Side-chain replacements in a nanobody against an amino acid transporter

The target is an amino acid transporter from Phenylobacterium, or possibly one domain of it: MVKSAINADLAATLDLVAAGCAGLRDDWWVFGGAGMALAGAPGLSPPDVDLIVSERDAAQLIALWNAQLETGGASPLFRSKIFAKADIGPLPVEIMAGFEVREPHGWSPVWPSTRQAVERPGGTLFIPTPAEQAQICRRFGRPKDLARLPALEALI

The binder starts as this nanobody, numbered sequentially rather than by an antibody scheme: QLQLVESGGGLVQAGGSMRLSCAASRNIADAEMGWHRQAPGKQRELVAKIEVTVPSYADSVKGRFTISRDNTKNTVYLQMNSLKVEDTAVYYCAATYGFSPNPYWGQGTQVTVSS

Predicted starting complex, target first:
């Protein structure tokens, strides 16, 4: 009875993402809440779809989707060399290249070392393994990241 | 597009109370929600924020203001008690999703505290 975290809006957005990303040249991932939902974590209602991509693939997606670059924002915890938002489906899609997290010794890249395929009607999506997603949640350390650990660890 | 609409502002006497509301056009369960304020001639400052169920507050409002959220109504609230003249400002609702460096902002609601 309990459906996975892939509701209709997320499903529609992910299928468009899969189609648009099919021609990318480098590894890429669906990340964040959507990536956890694709891994099978229950009880999520992600408000967006986050993508980790290379810089050249970010440029390709920005052109394809007429995405809006964001500049001038400030976050104490995260930064990206390229951050853009696209309105291609029911949920906004966030494109991140050069994505980094603030750690005690400075800014560190967030570029997953694992990659698993998830097939959908719109094409293939890629996510980090549940174990790596949990490891990344520990690195981020926000209340919502830590709250997601039990569900991710159950999938390991 | 996410829209944030603040309401509940107005004129109140010092020592009084007021509750601000911020209605969101989309699901806010995974967003960090916050209230900021901007007094005349000052920079916008964070007043309160809430991520999941964990609130935090600026020192100037601790013990007087309470942030809360009702995810079923996609609404965040700021309960303001023991109001002071220096609380006079435009209050803005903010929502931060994912890893974006920029929050979504509402248009603001004026709070005026008279002595």
């Amino acid at each position: 009875m309990v459906k996975s975290a892939i509701n209709a809006d997320l499903a529609a957005t992910l299928d468009l993402v899969a189609a648009g990303c099919a021609g990318l040249r480098d590894d890429w991932w669906v990340f964040g809440g959507a990536g956890m939902a694709l891994a099978g974590a229950p009880g999520l209602s992600p408000p967006d779809v986050d993508l980790i991509v290379s810089e050249r693939d970010a440029a390709q997606l920005i052109a394809l989707w007429n995405a809006q670059l964001e500049t001038g924002g400030a976050s104490p915890l995260f930064r990206s060399k390229i951050f853009a938002k696209a309105d291609i489906g029911p949920l906004p899609v966030e494109i991140m290249a050069g994505f980094e997290v603030r750690e005690p010794h400075g800014w560190s890249p967030v570029w997953p070392s694992t990659r698993q395929a998830v097939e959908r009607p719109g094409g293939t999506l890629f996510i980090p393994t549940p174990a790596e997603q949990a490891q990344i949640c520990r690195r981020f350390g926000r209340p919502k990241d830590l709250a997601r650990l039990p569900a991710l660890e159950a999938l390991i | 597009q996410l829209q944030l609409v603040e309401s509940g502002g107005g004129l109140v006497q010092a020592g009084g109370s007021m509750r601000l509301s911020c209605a969101a056009s989309r699901n806010i369960a995974d967003a960090e929600m916050g209230w900021h304020r901007q007094a005349p001639g000052k920079q916008r400052e964070l007043v309160a924020k809430i991520e999941v169920t964990v609130p935090s507050y600026a020192d100037s409002v601790k013990g007087r203001f309470t942030i809360s959220r009702d995810n079923t109504k996609n609404t965040v609230y700021l309960q303001m008690n023991s109001l002071k003249v220096e609380d006079t400002a435009v209050y803005y609702c903010a929502a931060t999703y994912g890893f974006s460096p920029n929050p979504y902002w509402g248009q603001g609601t004026q709070v005026t505290v008279s002595s």

Every structure and binding effect described here is computed, not measured.

The first variant puts phenylalanine in place of Asn27, in the binder's CDR1 loop. The modelled interaction gets weaker. Asparagine only grazes target Ser45 and Pro47, whereas the ring rests against Ser45. However, binder Asp30 loses contact with target Pro47, and binder Pro101 loses its backbone hydrogen bond with target Ala74. These losses may outweigh the added packing. The starting design remains the baseline, the best design so far.

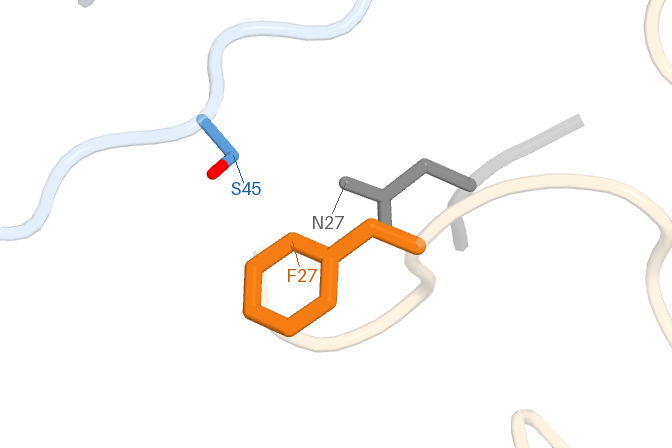
Phenylalanine in place of Asn27 beside target Ser45, with the old side chain gray, the new one orange and the target blue. The close-ups each come from a single predicted structure, whose polar contacts are dashed; some don't hold up in repeat predictions, and the text doesn't count them.

Next, glycine takes the place of Pro101 in CDR3, and the modelled interaction gets stronger. Proline lies against target Gly73 and Phe83 and shares a backbone hydrogen bond with Ala74. Glycine gives these up and bonds with the Gly73 backbone, while binder Asn102 gains packing against target Glu70 and a hydrogen bond to the Thr71 backbone. Unlike proline, glycine is flexible and has a backbone NH, which may help the loop follow this stretch of the target. Gly101 joins the baseline.

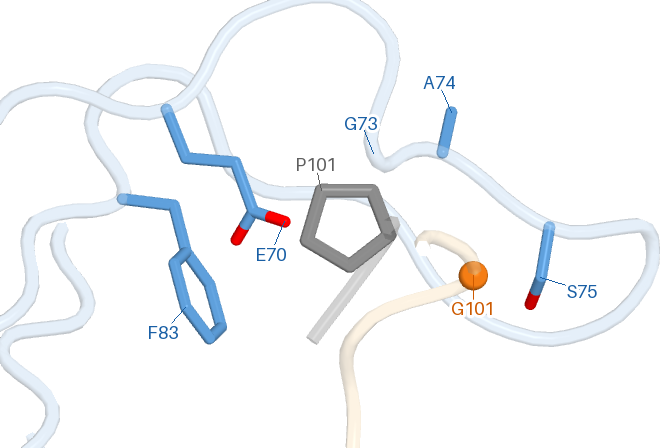
Glycine in place of Pro101, with target Glu70, Gly73, Ala74, Ser75 and Phe83.

With tyrosine in place of Ala31 in CDR1 and aspartate in place of Glu51 in CDR2, predicted binding is essentially unchanged. Tyrosine reaches target Pro47, where alanine has no lasting partner. Aspartate keeps glutamate's contact with target Pro143 and adds packing and a salt bridge with Lys144. Elsewhere, binder Tyr97 meets target Asp48, but binder Arg26 leaves target Pro92 and binder Asn27 loses its hydrogen bond to the target's Ser45 backbone. Gains and losses may cancel, and the baseline stands.

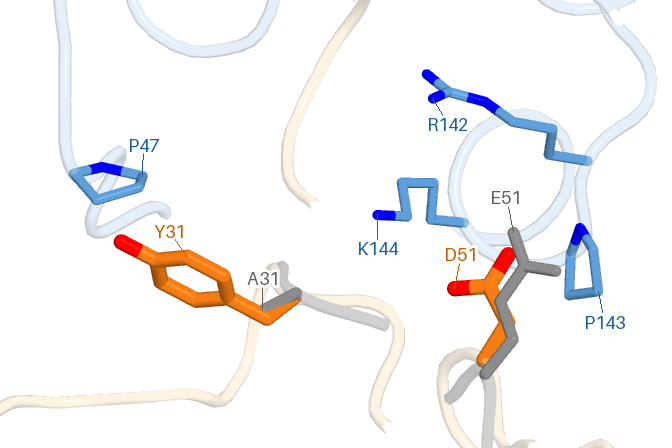
Aspartate in place of Glu51 and tyrosine in place of Ala31, with target Pro47, Arg142, Pro143 and Lys144.

Glutamate in place of Asp30 in CDR1, together with histidine in place of Asn102 in CDR3, is computed to be unfavorable. Glutamate preserves the backbone hydrogen bond to target Lys144 and the salt bridge with Arg148, and adds contact with Pro47. Histidine still bonds to target Glu70 and now touches Gly73, but lacks asparagine's bond to the Thr71 backbone. Hydrogen bonds from binder Asn27 to target Ser45 and from binder Tyr104 to target Lys85 also disappear. The lost bonds plausibly explain the result, and neither replacement is kept.

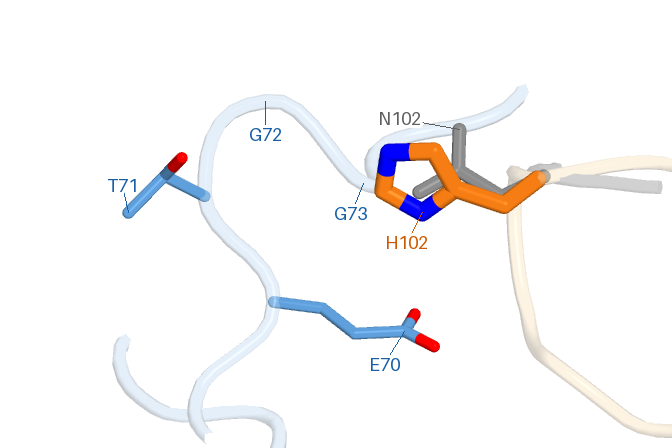
Histidine in place of Asn102, with target Glu70, Thr71, Gly72 and Gly73.

Another variant has methionine in place of Phe99 and threonine in place of Tyr104, both in CDR3. The modelled interaction gets much weaker. In the baseline, binder Phe99 nestles among target Phe31, Gly32, Asp50, Phe78, Met96, Phe140 and the target's own Phe99, while binder Tyr104 hydrogen-bonds to target Lys85. The variant cannot be placed reliably on the target, so its contacts are unknown. Such an aromatic pocket probably prefers a ring to flexible methionine, but either replacement could be responsible, and both are dropped.

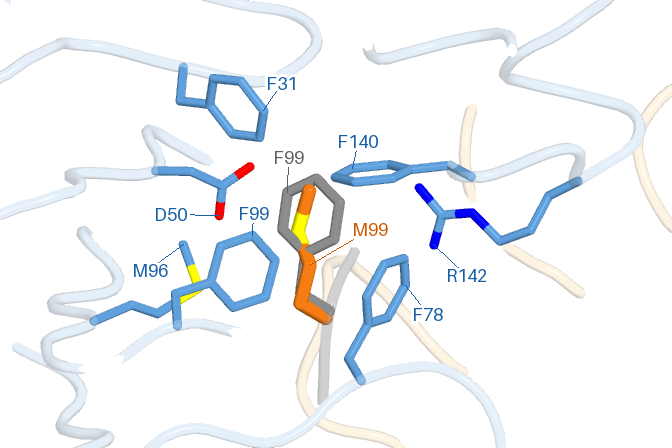
Methionine in place of binder Phe99, with target Phe31, Asp50, Phe78, Met96, Phe99, Phe140 and Arg142.

Aspartate in place of Glu51 is now paired with lysine in place of Pro103 in CDR3, and the pair is computed to be favorable. Where glutamate simply leans on target Pro143, the shorter acid also packs against Lys144, bonds to its backbone and pairs with its positive charge. Binder Arg26 and Val52 lose contact with target Pro92 and Pro143, respectively. Neither proline nor lysine at position 103 touches the target consistently, so the contacts point toward aspartate without separating the two effects. Both replacements enter the baseline.

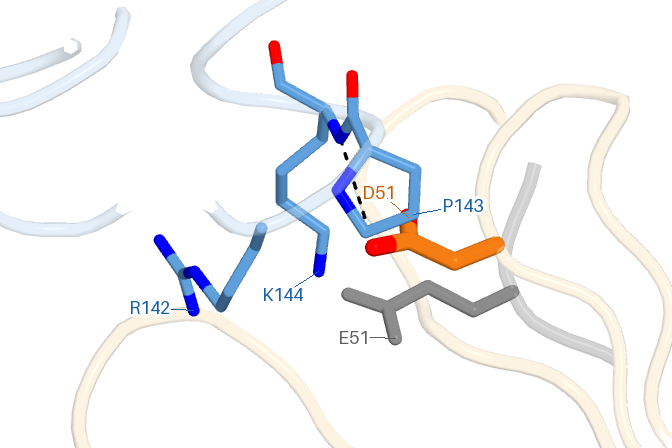
Aspartate in place of Glu51, with target Arg142, Pro143 and Lys144.

When CDR3 carries glutamate in place of Gly98 and phenylalanine in place of Gly101, the modelled interaction becomes far weaker. Glutamate keeps glycine's backbone hydrogen bond to target Arg142, bonds to the Gly33 backbone and forms salt bridges with Arg142 and Arg148, but it also approaches the like-charged Asp50. Phenylalanine lies against target Gly73 and Ser75 without the backbone bond to Gly73, and binder Asn102 loses its bond to target Thr71. Charge repulsion, a less adaptable loop or both may cost more than the salt bridges return. The baseline is retained.

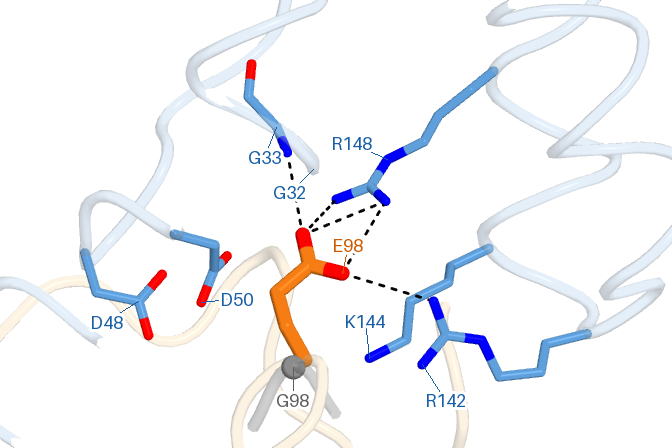
Glutamate in place of Gly98, with target Gly32, Gly33, Asp48, Asp50, Arg142, Lys144 and Arg148.

Phenylalanine in place of Asp51, on its own, is computed to be strongly unfavorable. Aspartate's hold on target Pro143 and Lys144 vanishes, and the binder shifts, with the ring settling against target Pro76 and Leu77. Binder Asp30 and Glu32 find new packing, but Asp30 loses its salt bridge with target Arg148, and binder Val52 leaves target Lys144. Hydrophobic contact seems a poor substitute for the charge pair, so Asp51 stays.

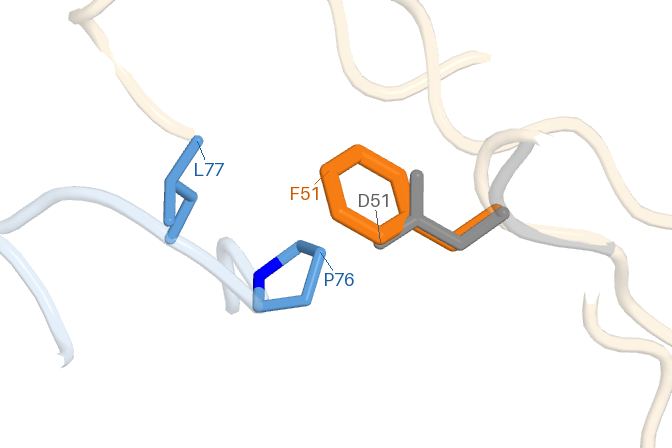
Phenylalanine in place of Asp51, with the old binder laid onto the new pose beside target Pro76 and Leu77.

Histidine in place of Asn102 is then tried alone, and the modelled interaction weakens. Asparagine hydrogen-bonds to the backbone of target Thr71, whereas histidine merely brushes Glu70. The small amide appears to fit this target loop better than the bulkier ring does, and the baseline keeps it.

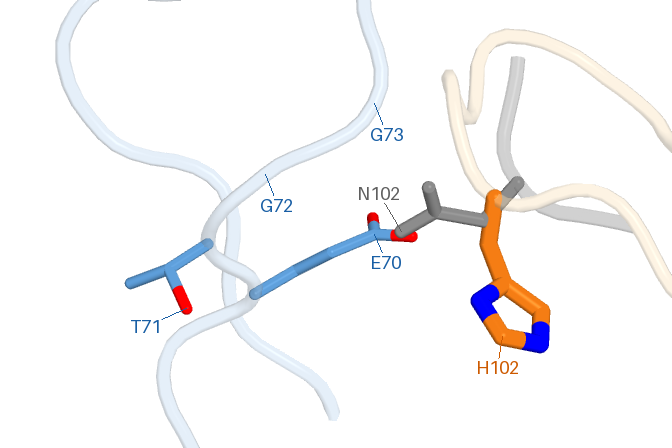
Histidine in place of Asn102, beside target Glu70, Thr71, Gly72 and Gly73.

Glutamate in place of Asp30 and histidine in place of Asn102 return together, now on the baseline containing Asp51 and Lys103. Predicted binding stays about level. Either acid at position 30 touches target Pro47, makes a backbone hydrogen bond to Lys144 and pairs with Arg148. Histidine again lacks the bond to target Thr71 and only skims Glu70 and Gly73. The contacts do not explain why the pair is tolerated here when histidine alone is not. The baseline is unchanged.

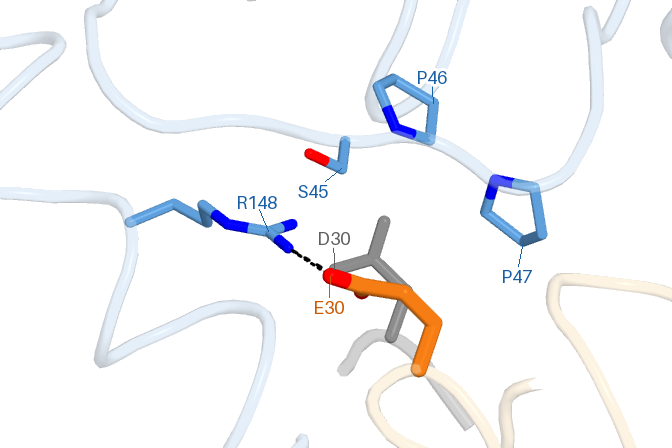
Glutamate in place of Asp30, with target Ser45, Pro46, Pro47 and Arg148.

Combining tyrosine in place of Ala31 with histidine in place of Asn102 makes the modelled interaction weaker. Alanine hardly reaches target Lys144, while tyrosine sits against Pro47, perhaps displacing binder Asp30, which loses that contact. Binder Tyr97 gains target Asp48, but histidine has no stable partner to replace Thr71, and binder Gly101 loses its backbone bond with target Gly73. This fits the cost of histidine alone, although tyrosine's share is unknown. Neither is carried forward.

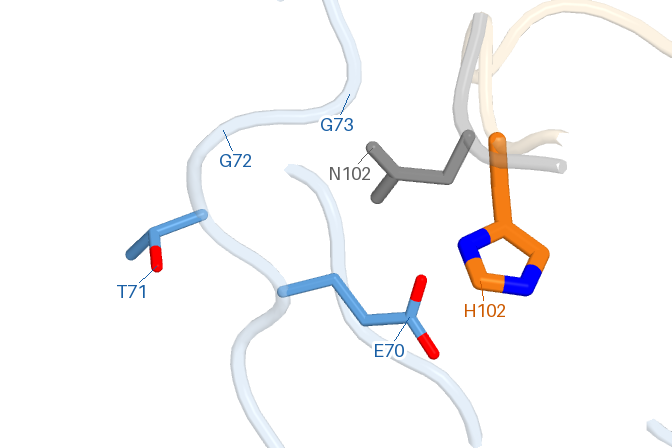
Histidine in place of Asn102, shown with target Glu70, Thr71, Gly72 and Gly73.

A CDR3 variant with tryptophan in place of Thr96 and tyrosine in place of Ser100 is computed to be highly unfavorable. In the baseline, threonine makes no persistent target contact and serine fits against target Phe83. No dependable bound arrangement emerges for the variant. Large rings may crowd or distort the loop that presents binder Phe99, but there are no contacts to confirm this. Both replacements are discarded.

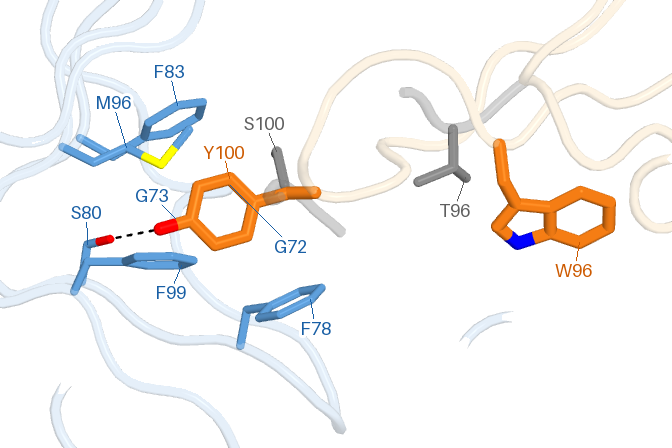
Tyrosine in place of Ser100 and tryptophan in place of Thr96, with target Gly72, Gly73, Phe78, Ser80, Phe83, Met96 and Phe99.

Glutamate in place of Asp51 restores the original CDR2 residue while leaving Lys103 present. The modelled interaction gets much weaker. Glutamate retains contact with target Pro143 but loses the packing, hydrogen bond and salt bridge with Lys144. This variant isolates position 51: the charge is the same, so the extra methylene group probably misplaces the carboxylate. Aspartate remains in the baseline.

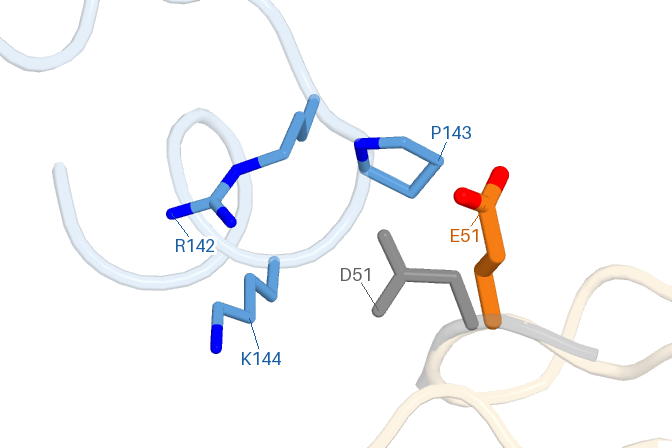
Glutamate in place of Asp51, with target Arg142, Pro143 and Lys144.

With aspartate in place of Glu32 in CDR1 and alanine in place of Tyr97 in CDR3, the modelled interaction weakens sharply. Aspartate turns a glancing contact with target Lys144 into a salt bridge. Alanine lacks the ring that covers target Pro47 and only grazes Asp48 and Glu94. Binder Asp51 and Asn102 also lose their bonds to the backbones of target Lys144 and Thr71, respectively. Removing the ring is a plausible cause, though competition between acids for Lys144 could contribute. The pair is set aside.

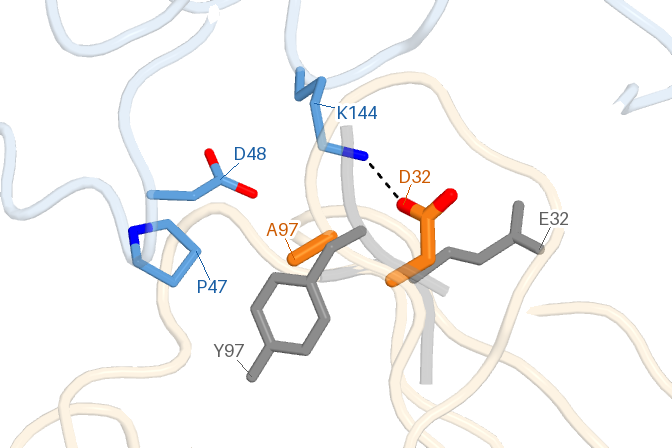
Alanine in place of Tyr97 and aspartate in place of Glu32, with target Pro47, Asp48 and Lys144.

In CDR2, aspartate in place of Thr53 with threonine in place of Pro55 is computed to be favorable. Neither position has a sustained target contact before or after. Binder Phe99 gains packing against target Arg142, while binder Asp51 loses its bond to the backbone of target Lys144 but keeps the salt bridge. An effect on loop shape or overall charge is possible, but the contacts do not settle the reason. Both replacements are adopted.

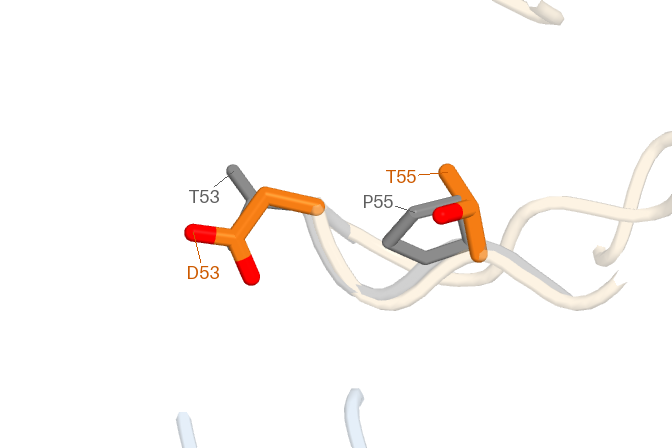
Aspartate in place of Thr53 and threonine in place of Pro55, with no target residue near enough to draw.

This last variant is the best overall, carrying Asp51, Asp53, Thr55, Gly101 and Lys103. Its interface is modelled with confidence, and its predicted interaction is far stronger than that of the starting design.

The final sequence is: QLQLVESGGGLVQAGGSMRLSCAASRNIADAEMGWHRQAPGKQRELVAKIDVDVTSYADSVKGRFTISRDNTKNTVYLQMNSLKVEDTAVYYCAATYGFSGNKYWGQGTQVTVSS

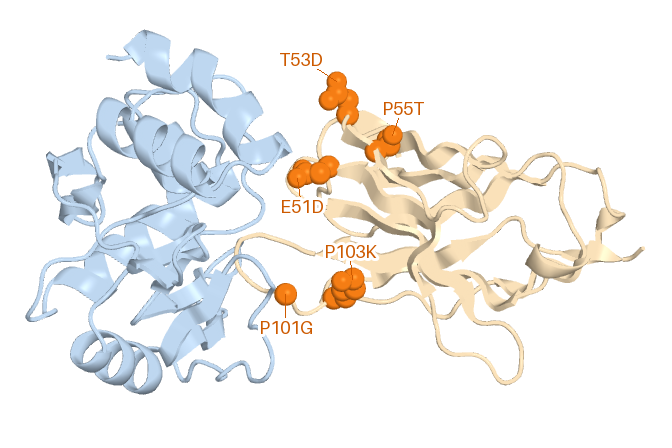
The whole final complex, with the target pale blue, the binder pale orange and the side chains that differ from the start as orange spheres.

Against this target, the predictions favor a CDR3 that sets Phe99 in the target's aromatic pocket and Tyr97 against target Pro47, with Tyr104 hydrogen-bonding to target Lys85. The evidence for each comes from contacts and paired replacements only. Single replacements give firmer support to flexible Gly101, which bonds with the backbone of target Gly73, and to the small amide of Asn102, which reaches target Glu70 and Thr71.

On the target's positively charged patch, the predictions favor well-placed acids. Binder position 51 calls for short aspartate to pair with target Lys144, while binder Val52 and Val54 supply packing nearby. At binder position 30, either acid reaches target Arg148, with no evident advantage for glutamate. Binder Asp53, Thr55 and Lys103 belong to favorable variants without steadily touching the target, and their individual value is unknown.

The predictions argue against a longer or aromatic side chain at binder position 51, phenylalanine at 27 and, in most settings, histidine at 102. Paired replacements also caution against removing the CDR3 rings, adding bulk at 96, 100 or 101, or placing an acid at 98 near target Asp50, even when it brings new salt bridges.